Target: DC-UbP/UBTD2 N-terminal domain-containing protein, from Viridiplantae (possibly a single domain of it).

Target sequence: MGCAGSSQTKGDGTVKKIRKPKPWKNPQPLTKTQLMQMRDEFWDTAPHYGGQKEIWDALRAAAEADLTLAQAIVDSAGVIVQSADLTICYDERGAKYELPHYVLSEPTNLIRDG

Starting binder: SSMPEQLKTLMLTILMKIKRGKITVKQLRSRVKQARGFLEEVEERYKDDPASAEIIKELHVLFNMLVDALKEMEAAQ

This is the structural model for those sequences.
């Protein structure tokens, strides 16, 4: 055990500042309407498999906010960031939250439709 | 969600931490300063948007609640 007298509050390999996701392409090009439906389905479904409602609410707001506001939301909620793009994070109880890239940014091959 | 709605989520998150006793005076002071900055930005960006008037009023109410909570905690130190 390498943790002599230290608390478990420090994240080993965790990130203090979040960043924009890298550009990505979806394997199948998506319309904006399809993307928004996928996002709604994710946010409606993921909380049923674990985690805390307030953390899911904070993550949804952070995923949609500009970087500075997203950082403030994550910090205030006590979210522990493992991957700087917010794809992997934890709450203070140790529950894991995994966010797919499509809730965090638009793919570069988005099809514009109504 | 829009920036005003995201800011509302931030303020509600801070209020929940206060209610649960999970925030220190130093942390709350920092959060209030930060929230004030965002509120000023929202007011400027949405000043000519009548659809945002109601939520901006809500944000001011929430912000005043944060400030009052900070004053109470400072007085209790």
């Amino acid at each position: 055990m390498g943790c002599a007298g230290s608390s478990q509050t420090k994240g080993d390999g965790t990130v203090k500042k979040i960043r924009k996701p890298k550009p990505w392409k979806n394997p199948q090009p998506l319309t904006k309407t399809q993307l928004m439906q996928m996002r709604d389905e994710f946010w409606d479904t993921a909380p049923h498999y674990g985690g805390q409602k307030e953390i899911w609410d904070a993550l949804r707001a952070a995923a949609e906010a500009d970087l500075t506001l997203a950082q403030a939301i994550v910090d205030s909620a006590g979210v522990i960031v493992q991957s700087a793009d917010l794809t992997i994070c934890y709450d203070e109880r140790g529950a894991k939250y995994e966010l797919p890239h499509y809730v965090l940014s638009e793919p570069t091959n988005l099809i514009r439709d109504g | 969600s829009s920036m005003p709605e995201q800011l509302k989520t931030l303020m509600l998150t801070i209020l929940m931490k206060i209610k649960r006793g999970k925030i220190t005076v130093k942390q709350l002071r920092s959060r209030v300063k930060q929230a004030r900055g965002f509120l000023e930005e929202v007011e400027e960006r949405y000043k000519d948007d009548p659809a945002s008037a109601e939520i901006i009023k809500e944000l001011h109410v929430l912000f005043n609640m944060l400030v009052d909570a900070l004053k109470e905690m400072e007085a209790a130190q």

All structures and effects described here are computed, not measured by experiment.

## Trial 1

The template, meaning the best design so far, is initially the starting binder. Its Gln6, in helix 1, hydrogen-bonds to the backbone of target Glu64 and touches Ala65 and Leu69. In helix 2, Gln34 meets target Ala72, and Phe38 covers Thr68, Leu69 and Ala72. With tyrosine in place of Gln6, phenylalanine in place of Gln34 and valine in place of Phe38, would the binder hold on more firmly?

Prediction: No, far less firmly. No reliable bound structure emerges. Crowding at position 6 or lost nonpolar coverage at 38 could be responsible.

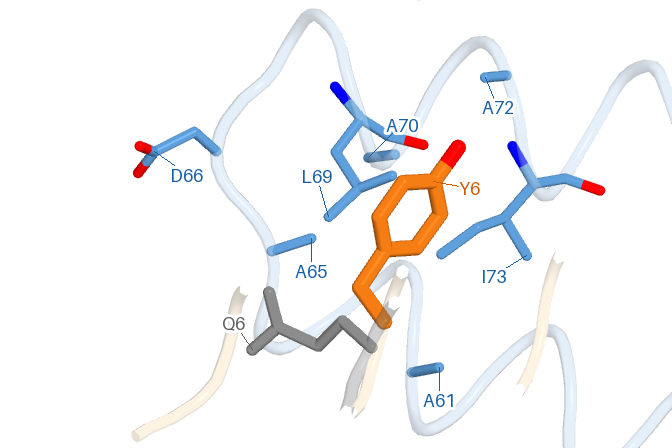
Tyrosine in place of Gln6, overlaid on the template's pose near target Ala65 and Leu69, with the old side chain gray, the new orange and target residues blue. Each close-up shows one of several predicted models, with close polar atoms joined by dashes; only those that persist from model to model count as bonds in the text.

## Trial 2

Binder Thr9 touches target Ala61, Thr13 meets Ser76 and Ala77, and Arg45 grazes Asp66. What is the likely effect of valine in place of Thr9, serine in place of Thr13 and asparagine in place of Arg45?

Prediction: Likely no real change in binding. Val9 adds target Ala58, Ser13 keeps its partners and Asn45 makes no lasting contact. Binder Lys17 shifts toward target Asp75 and Ser76, while Lys22 takes over its salt bridge with Glu92. Small gains and losses may cancel.

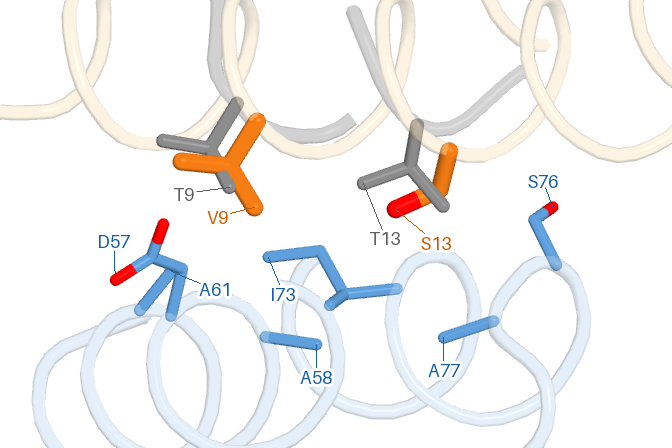
Valine in place of Thr9 and serine in place of Thr13, with target Ala58, Ala61, Ser76 and Ala77.

## Trial 3

Binder Thr13 rests against target Ser76 and Ala77, Arg20 forms a salt bridge with Glu54, and Gln34 touches Ala72. Would you expect leucine in place of Thr13, histidine in place of Arg20 and glutamate in place of Gln34 to destabilise the complex?

Prediction: No, stability likely stays about the same. Leu13 additionally reaches target Glu54 and Ala58, perhaps offsetting the salt bridge lost with His20 and the fainter contact of Glu34.

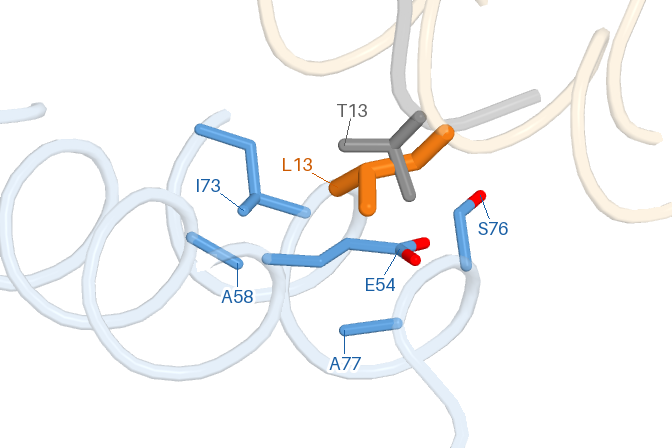
Leucine in place of Thr13, with target Glu54, Ala58, Ser76 and Ala77.

## Trial 4

Binder Ile14, in helix 1, only brushes target Ser76. Predict the consequence of valine in place of Ile14 for target engagement.

Prediction: Probably weaker engagement. Val14 brushes the same serine, so the contacts do not explain the loss. Isoleucine's extra carbon may support the binder's own core.

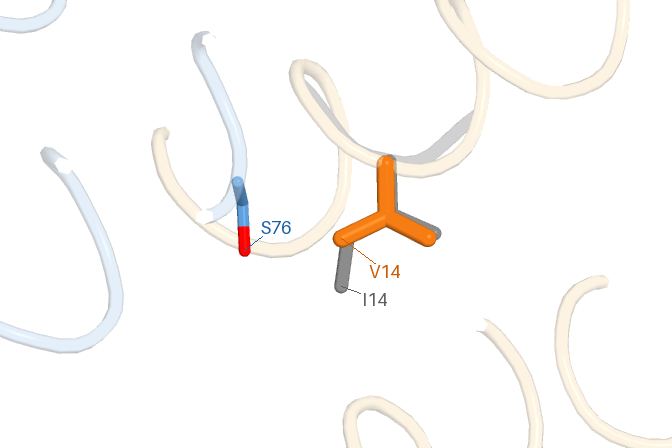
Valine in place of Ile14, beside target Ser76.

## Trial 5

Binder Arg31, in helix 2, lies against target Ser76 and hydrogen-bonds to it. Ile14 skims that serine, and Arg45 skims target Asp66. How do phenylalanine in place of Ile14, glutamate in place of Arg31 and lysine in place of Arg45 look for binding?

Prediction: Poor; modelled binding deteriorates sharply. Phe14 and Thr13 engage target Ser76 more closely, but Glu31 and Lys45 have no lasting partners, and Lys17 loses target Ala77 and Glu92. Placing a negative charge near target Asp75 may contribute.

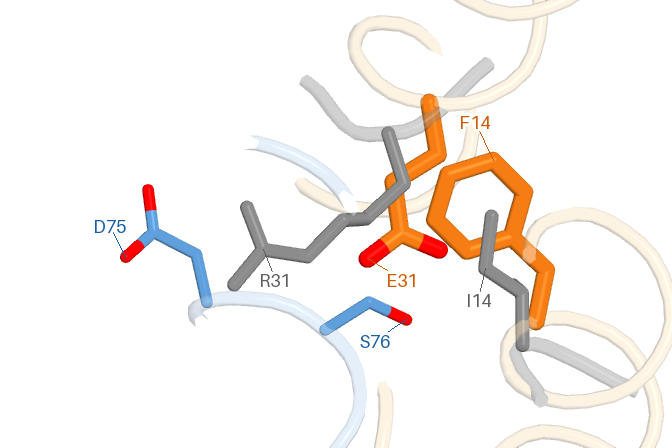
Glutamate in place of Arg31 and phenylalanine in place of Ile14, with target Asp75 and Ser76.

## Trial 6

Binder Gln6 bonds to the backbone of target Glu64, Leu7 lightly touches Leu69, and Arg31 bonds to Ser76. What happens to binding with tyrosine in place of Gln6, methionine in place of Leu7 and lysine in place of Arg31?

Prediction: It likely falls steeply, and the binder cannot be placed with confidence. Tyr6 is shared with trial 1, making it a suspect, though it is never tested alone.

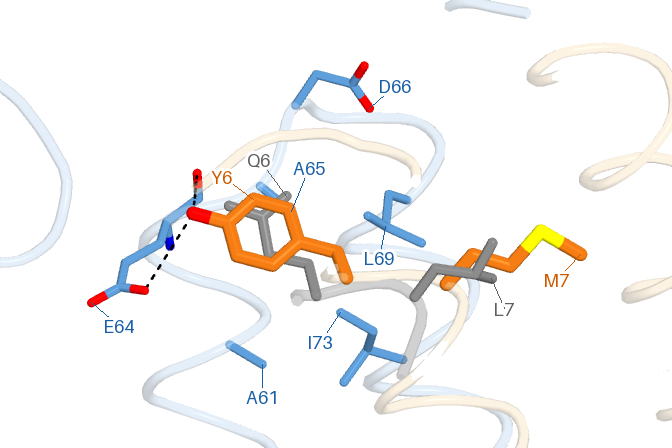
Tyrosine in place of Gln6 and methionine in place of Leu7, near target Glu64, Ala65 and Leu69.

## Trial 7

Binder Ser1, in the N-terminal loop, hydrogen-bonds to target Glu64 through both backbone and side chain. Gln6 also bonds to Glu64, and Arg31 to Ser76. With tyrosine in place of Ser1, methionine in place of Gln6 and isoleucine in place of Arg31, would the binder grip more firmly?

Prediction: No, much less firmly, with no dependable bound arrangement. Three hydrogen-bonding side chains are replaced together, plausibly removing anchors at both ends of the site.

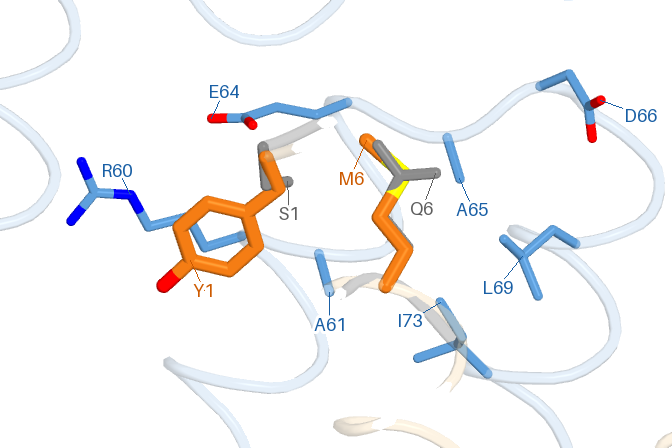
Methionine in place of Gln6 and tyrosine in place of Ser1, near target Ala61, Glu64 and Ala65.

## Trial 8

Binder Ser1 bonds twice to target Glu64, Met3 grazes Leu69, and Arg20 pairs with Glu54. What is the likely effect of alanine in place of Ser1, alanine in place of Met3 and lysine in place of Arg20?

Prediction: Likely a loss in binding. Lys20 preserves the salt bridge and Ala3 still grazes target Leu69, but Ala1 loses both hydrogen bonds. That seems the likeliest cost, despite added contact between Gln6 and target Glu64.

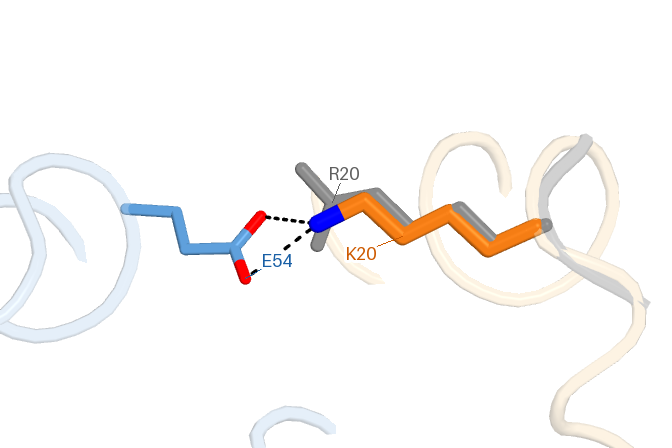
Lysine in place of Arg20, with target Glu54.

## Trial 9

Binder Ser1 bonds to target Glu64, Leu7 skims Leu69, and Phe38 covers Thr68, Leu69 and Ala72. Would you expect valine in place of Ser1, glutamine in place of Leu7 and leucine in place of Phe38 to destabilise the complex?

Prediction: Yes, likely severely, and no credible docking remains. Valine lacks serine's hydroxyl, and the other two mutations reduce nonpolar surface near target Leu69, so any could contribute.

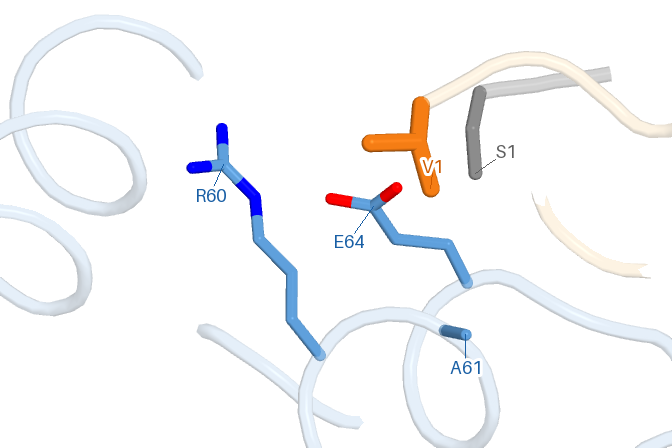
Valine in place of Ser1, near target Arg60, Ala61 and Glu64.

## Trial 10

Binder Leu10, in helix 1, nestles against target Ala72 and Ile73, while Ser1 bonds to Glu64 and Arg20 to Glu54. Predict the consequence for engagement of proline in place of Ser1, methionine in place of Leu10 and serine in place of Arg20.

Prediction: Probably far weaker engagement. Met10 keeps leucine's partners, Pro1 rests on target Arg60, Ala61 and Glu64, and Met16 settles against Glu54. However, the hydrogen bonds from position 1 and the salt bridge from 20 vanish, and simple contact apparently cannot replace them.

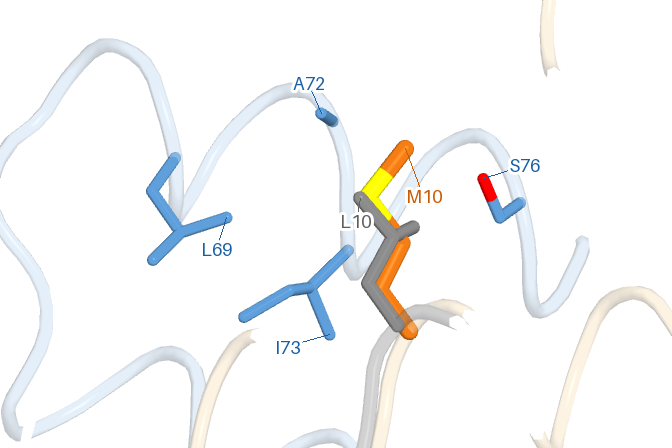
Methionine in place of Leu10, with target Leu69, Ala72 and Ile73.

## Trial 11

Binder Leu10 meets target Ala72 and Ile73, flanked by Leu7 brushing Leu69 and Ile14 brushing Ser76. How do glutamate in place of Leu7, serine in place of Leu10 and arginine in place of Ile14 look for binding?

Prediction: Very poor; modelled binding collapses and the binder's position is uncertain. Making this nonpolar stripe of helix 1 polar probably harms both the interface and the fold.

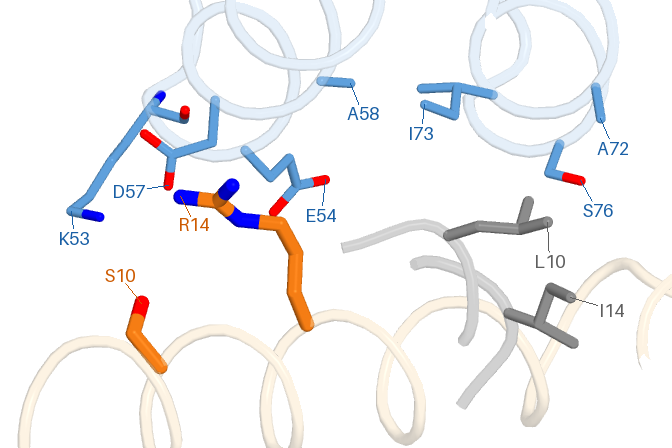
Serine in place of Leu10 and arginine in place of Ile14, overlaid on the template's pose near target Ala72, Ile73 and Ser76.

## Trial 12

Binder Leu7 makes only marginal contact with target Leu69. What happens to binding with glutamine in place of Leu7 alone?

Prediction: It likely drops a long way, although Gln7 touches target Leu69 more fully. A polar amide may be costly in these nonpolar surroundings, or leucine may brace the binder's helices. This mutation alone could account for trial 9.

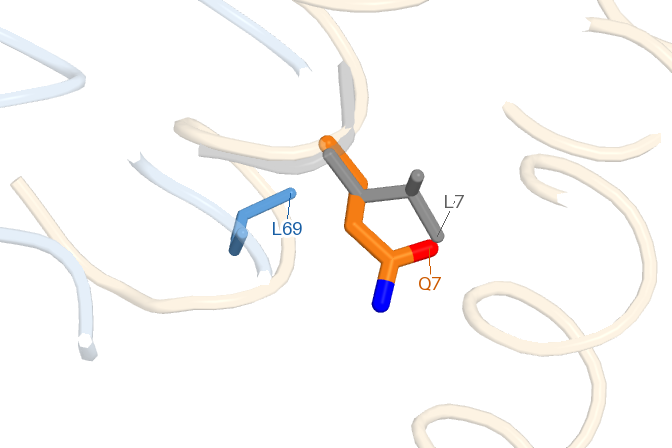
Glutamine in place of Leu7, beside target Leu69.

## Trial 13

Binder Ser1 offers target Glu64 both backbone and side-chain hydrogen bonds. With aspartate in place of Ser1, would the binder hold on more firmly?

Prediction: No, less firmly. The backbone bond survives, but a negative charge near target Glu64 replaces the hydroxyl bond, probably turning attraction into repulsion.

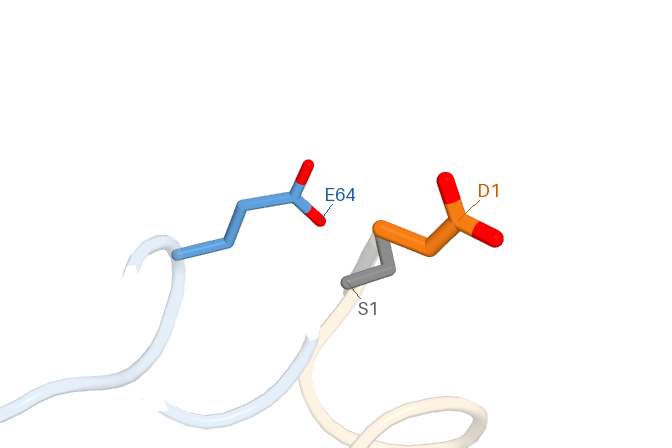
Aspartate in place of Ser1, beside target Glu64.

## Trial 14

Binder Gln6 sits by target Glu64, Ala65 and Leu69, Thr13 by Ser76 and Ala77, and Gln34 by Ala72. What is the likely effect of tryptophan in place of Gln6, leucine in place of Thr13 and valine in place of Gln34?

Prediction: Likely a large loss in binding, with no trustworthy model of the complex. Leu13 is tolerated in trial 3, so suspicion falls on bulky Trp6, though Val34 is not cleared.

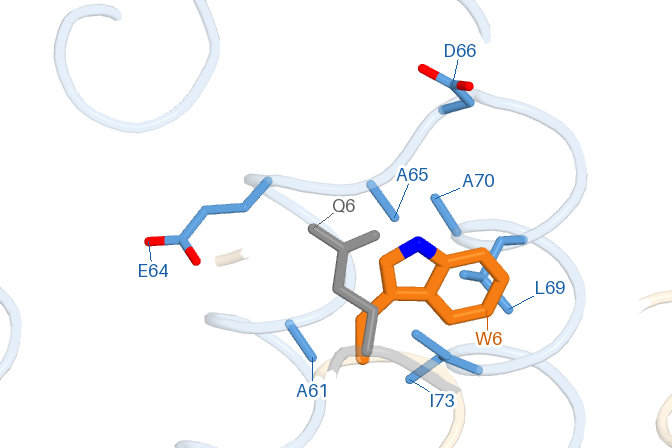
Tryptophan in place of Gln6, overlaid on the template's pose near target Glu64, Ala65 and Leu69.

## Trial 15

Binder Lys17, in helix 1, touches target Ala77 and forms a salt bridge with Glu92, a loop residue. Would you expect arginine in place of Lys17 to destabilise the complex?

Prediction: No, the complex is likely stabilised, and this variant becomes the template. Arg17 keeps both partners, so the contacts alone do not explain the gain. Its longer reach and broad guanidinium group may suit the carboxylate better.

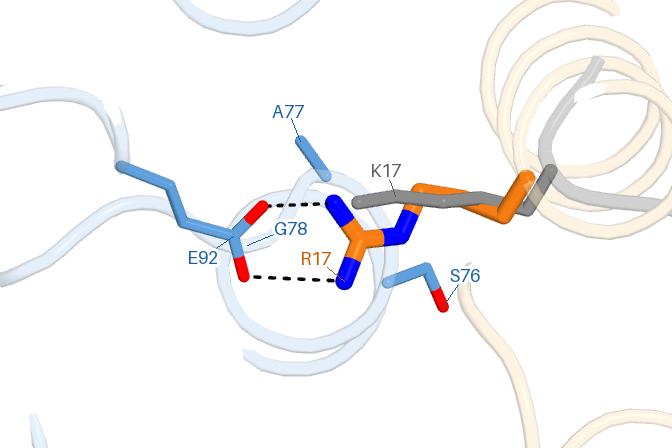
Arginine in place of Lys17, with target Ala77 and Glu92.

## Trial 16

In the new template, Met3 skims target Leu69, Gln6 touches Ala61 and Ala65 and bonds to the Glu64 backbone, and Arg17 engages Ala77 and Glu92. Predict the consequence for engagement of threonine in place of Met3, histidine in place of Gln6 and valine in place of Arg17.

Prediction: Probably much weaker engagement. Thr3 loses contact, and Val17 only grazes target Ser76. His6 bonds to target Glu64 and Ser2 to Asp66, but Ser1 lets go of Glu64. The rearranged N-terminus and missing salt bridge may both matter.

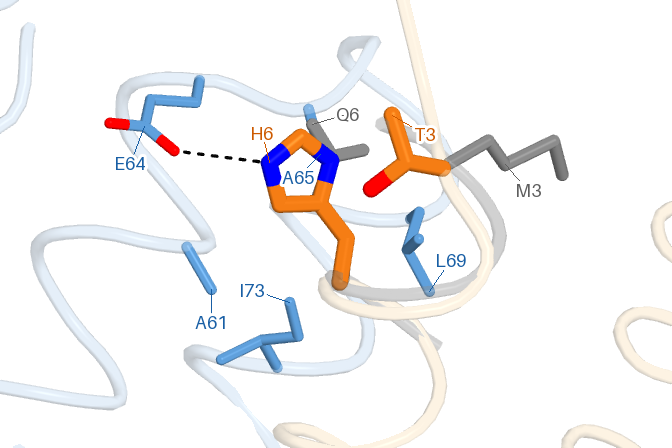
Histidine in place of Gln6 and threonine in place of Met3, near target Glu64, Ala65 and Leu69.

## Trial 17

Binder Arg17 lies against target Ala77 and pairs with Glu92. How does serine in place of Arg17 look for binding?

Prediction: Poor; modelled binding deteriorates. Short, uncharged Ser17 merely brushes target Ser76. Binder Lys22 picks up the salt bridge with target Glu92, but apparently cannot fully substitute for arginine.

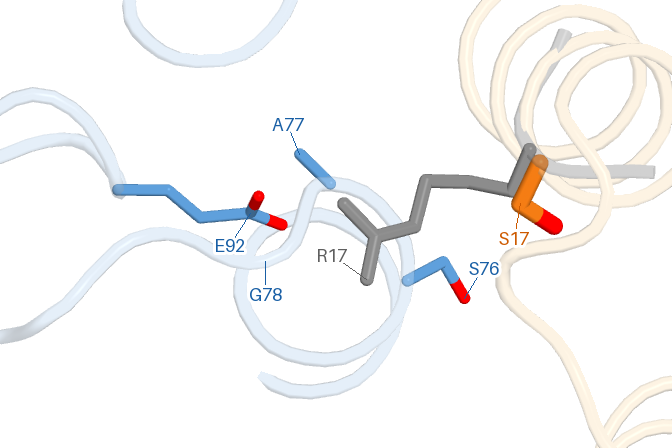
Serine in place of Arg17, near target Ser76, Ala77 and Glu92.

## Trial 18

Binder Thr9 touches target Ala61, Met16 grazes Glu54, and Asp68, in helix 3, has no lasting target contact. What happens to binding with valine in place of Thr9, leucine in place of Met16 and alanine in place of Asp68?

Prediction: It likely goes up, and all three mutations are carried forward. Val9 gives target Ala61 a fully nonpolar neighbour, and Leu16 settles against Glu54. Ala68 stays off the interface but may steady its helix. None can be credited individually, and Val9 also appears in trial 2 without a net gain.

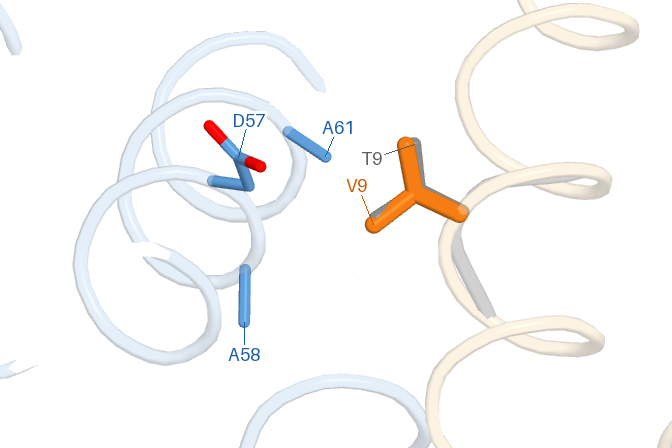
Valine in place of Thr9, with target Ala58 and Ala61.

## What the target wants

The best design is that of trial 18, combining Val9, Leu16, Arg17 and Ala68, and it is predicted to bind far better than the starting binder.

Final binder: SSMPEQLKVLMLTILLRIKRGKITVKQLRSRVKQARGFLEEVEERYKDDPASAEIIKELHVLFNMLVAALKEMEAAQ

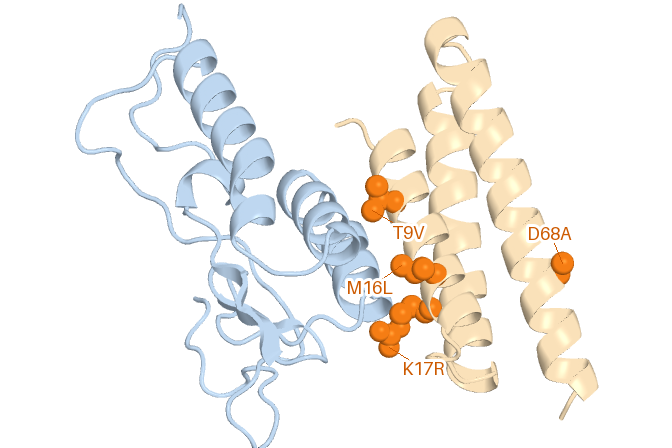
The whole final complex, with the target pale blue, the binder pale orange and side chains that differ from the start as orange spheres.

The predictions favor a nonpolar centre, with binder Val9 against target Ala61, Leu10 against Ala72 and Ile73, and Phe38 over Thr68, Leu69 and Ala72. Binder Leu7 and Ile14 matter despite their light contacts, while position 13 appears to tolerate threonine, serine or leucine.

Around that centre, they favor polar partners: binder Ser1 and Gln6 for target Glu64, Arg31 for Ser76, and Arg20 for Glu54, which Leu16 also touches. The clearest isolated gain is arginine at binder position 17, facing target Glu92.

They disfavor a negative charge at binder position 1, a polar residue at 7, and shorter side chains at 14 and 17. Aromatic rings at 6 also look risky, although that evidence comes only from combined mutations.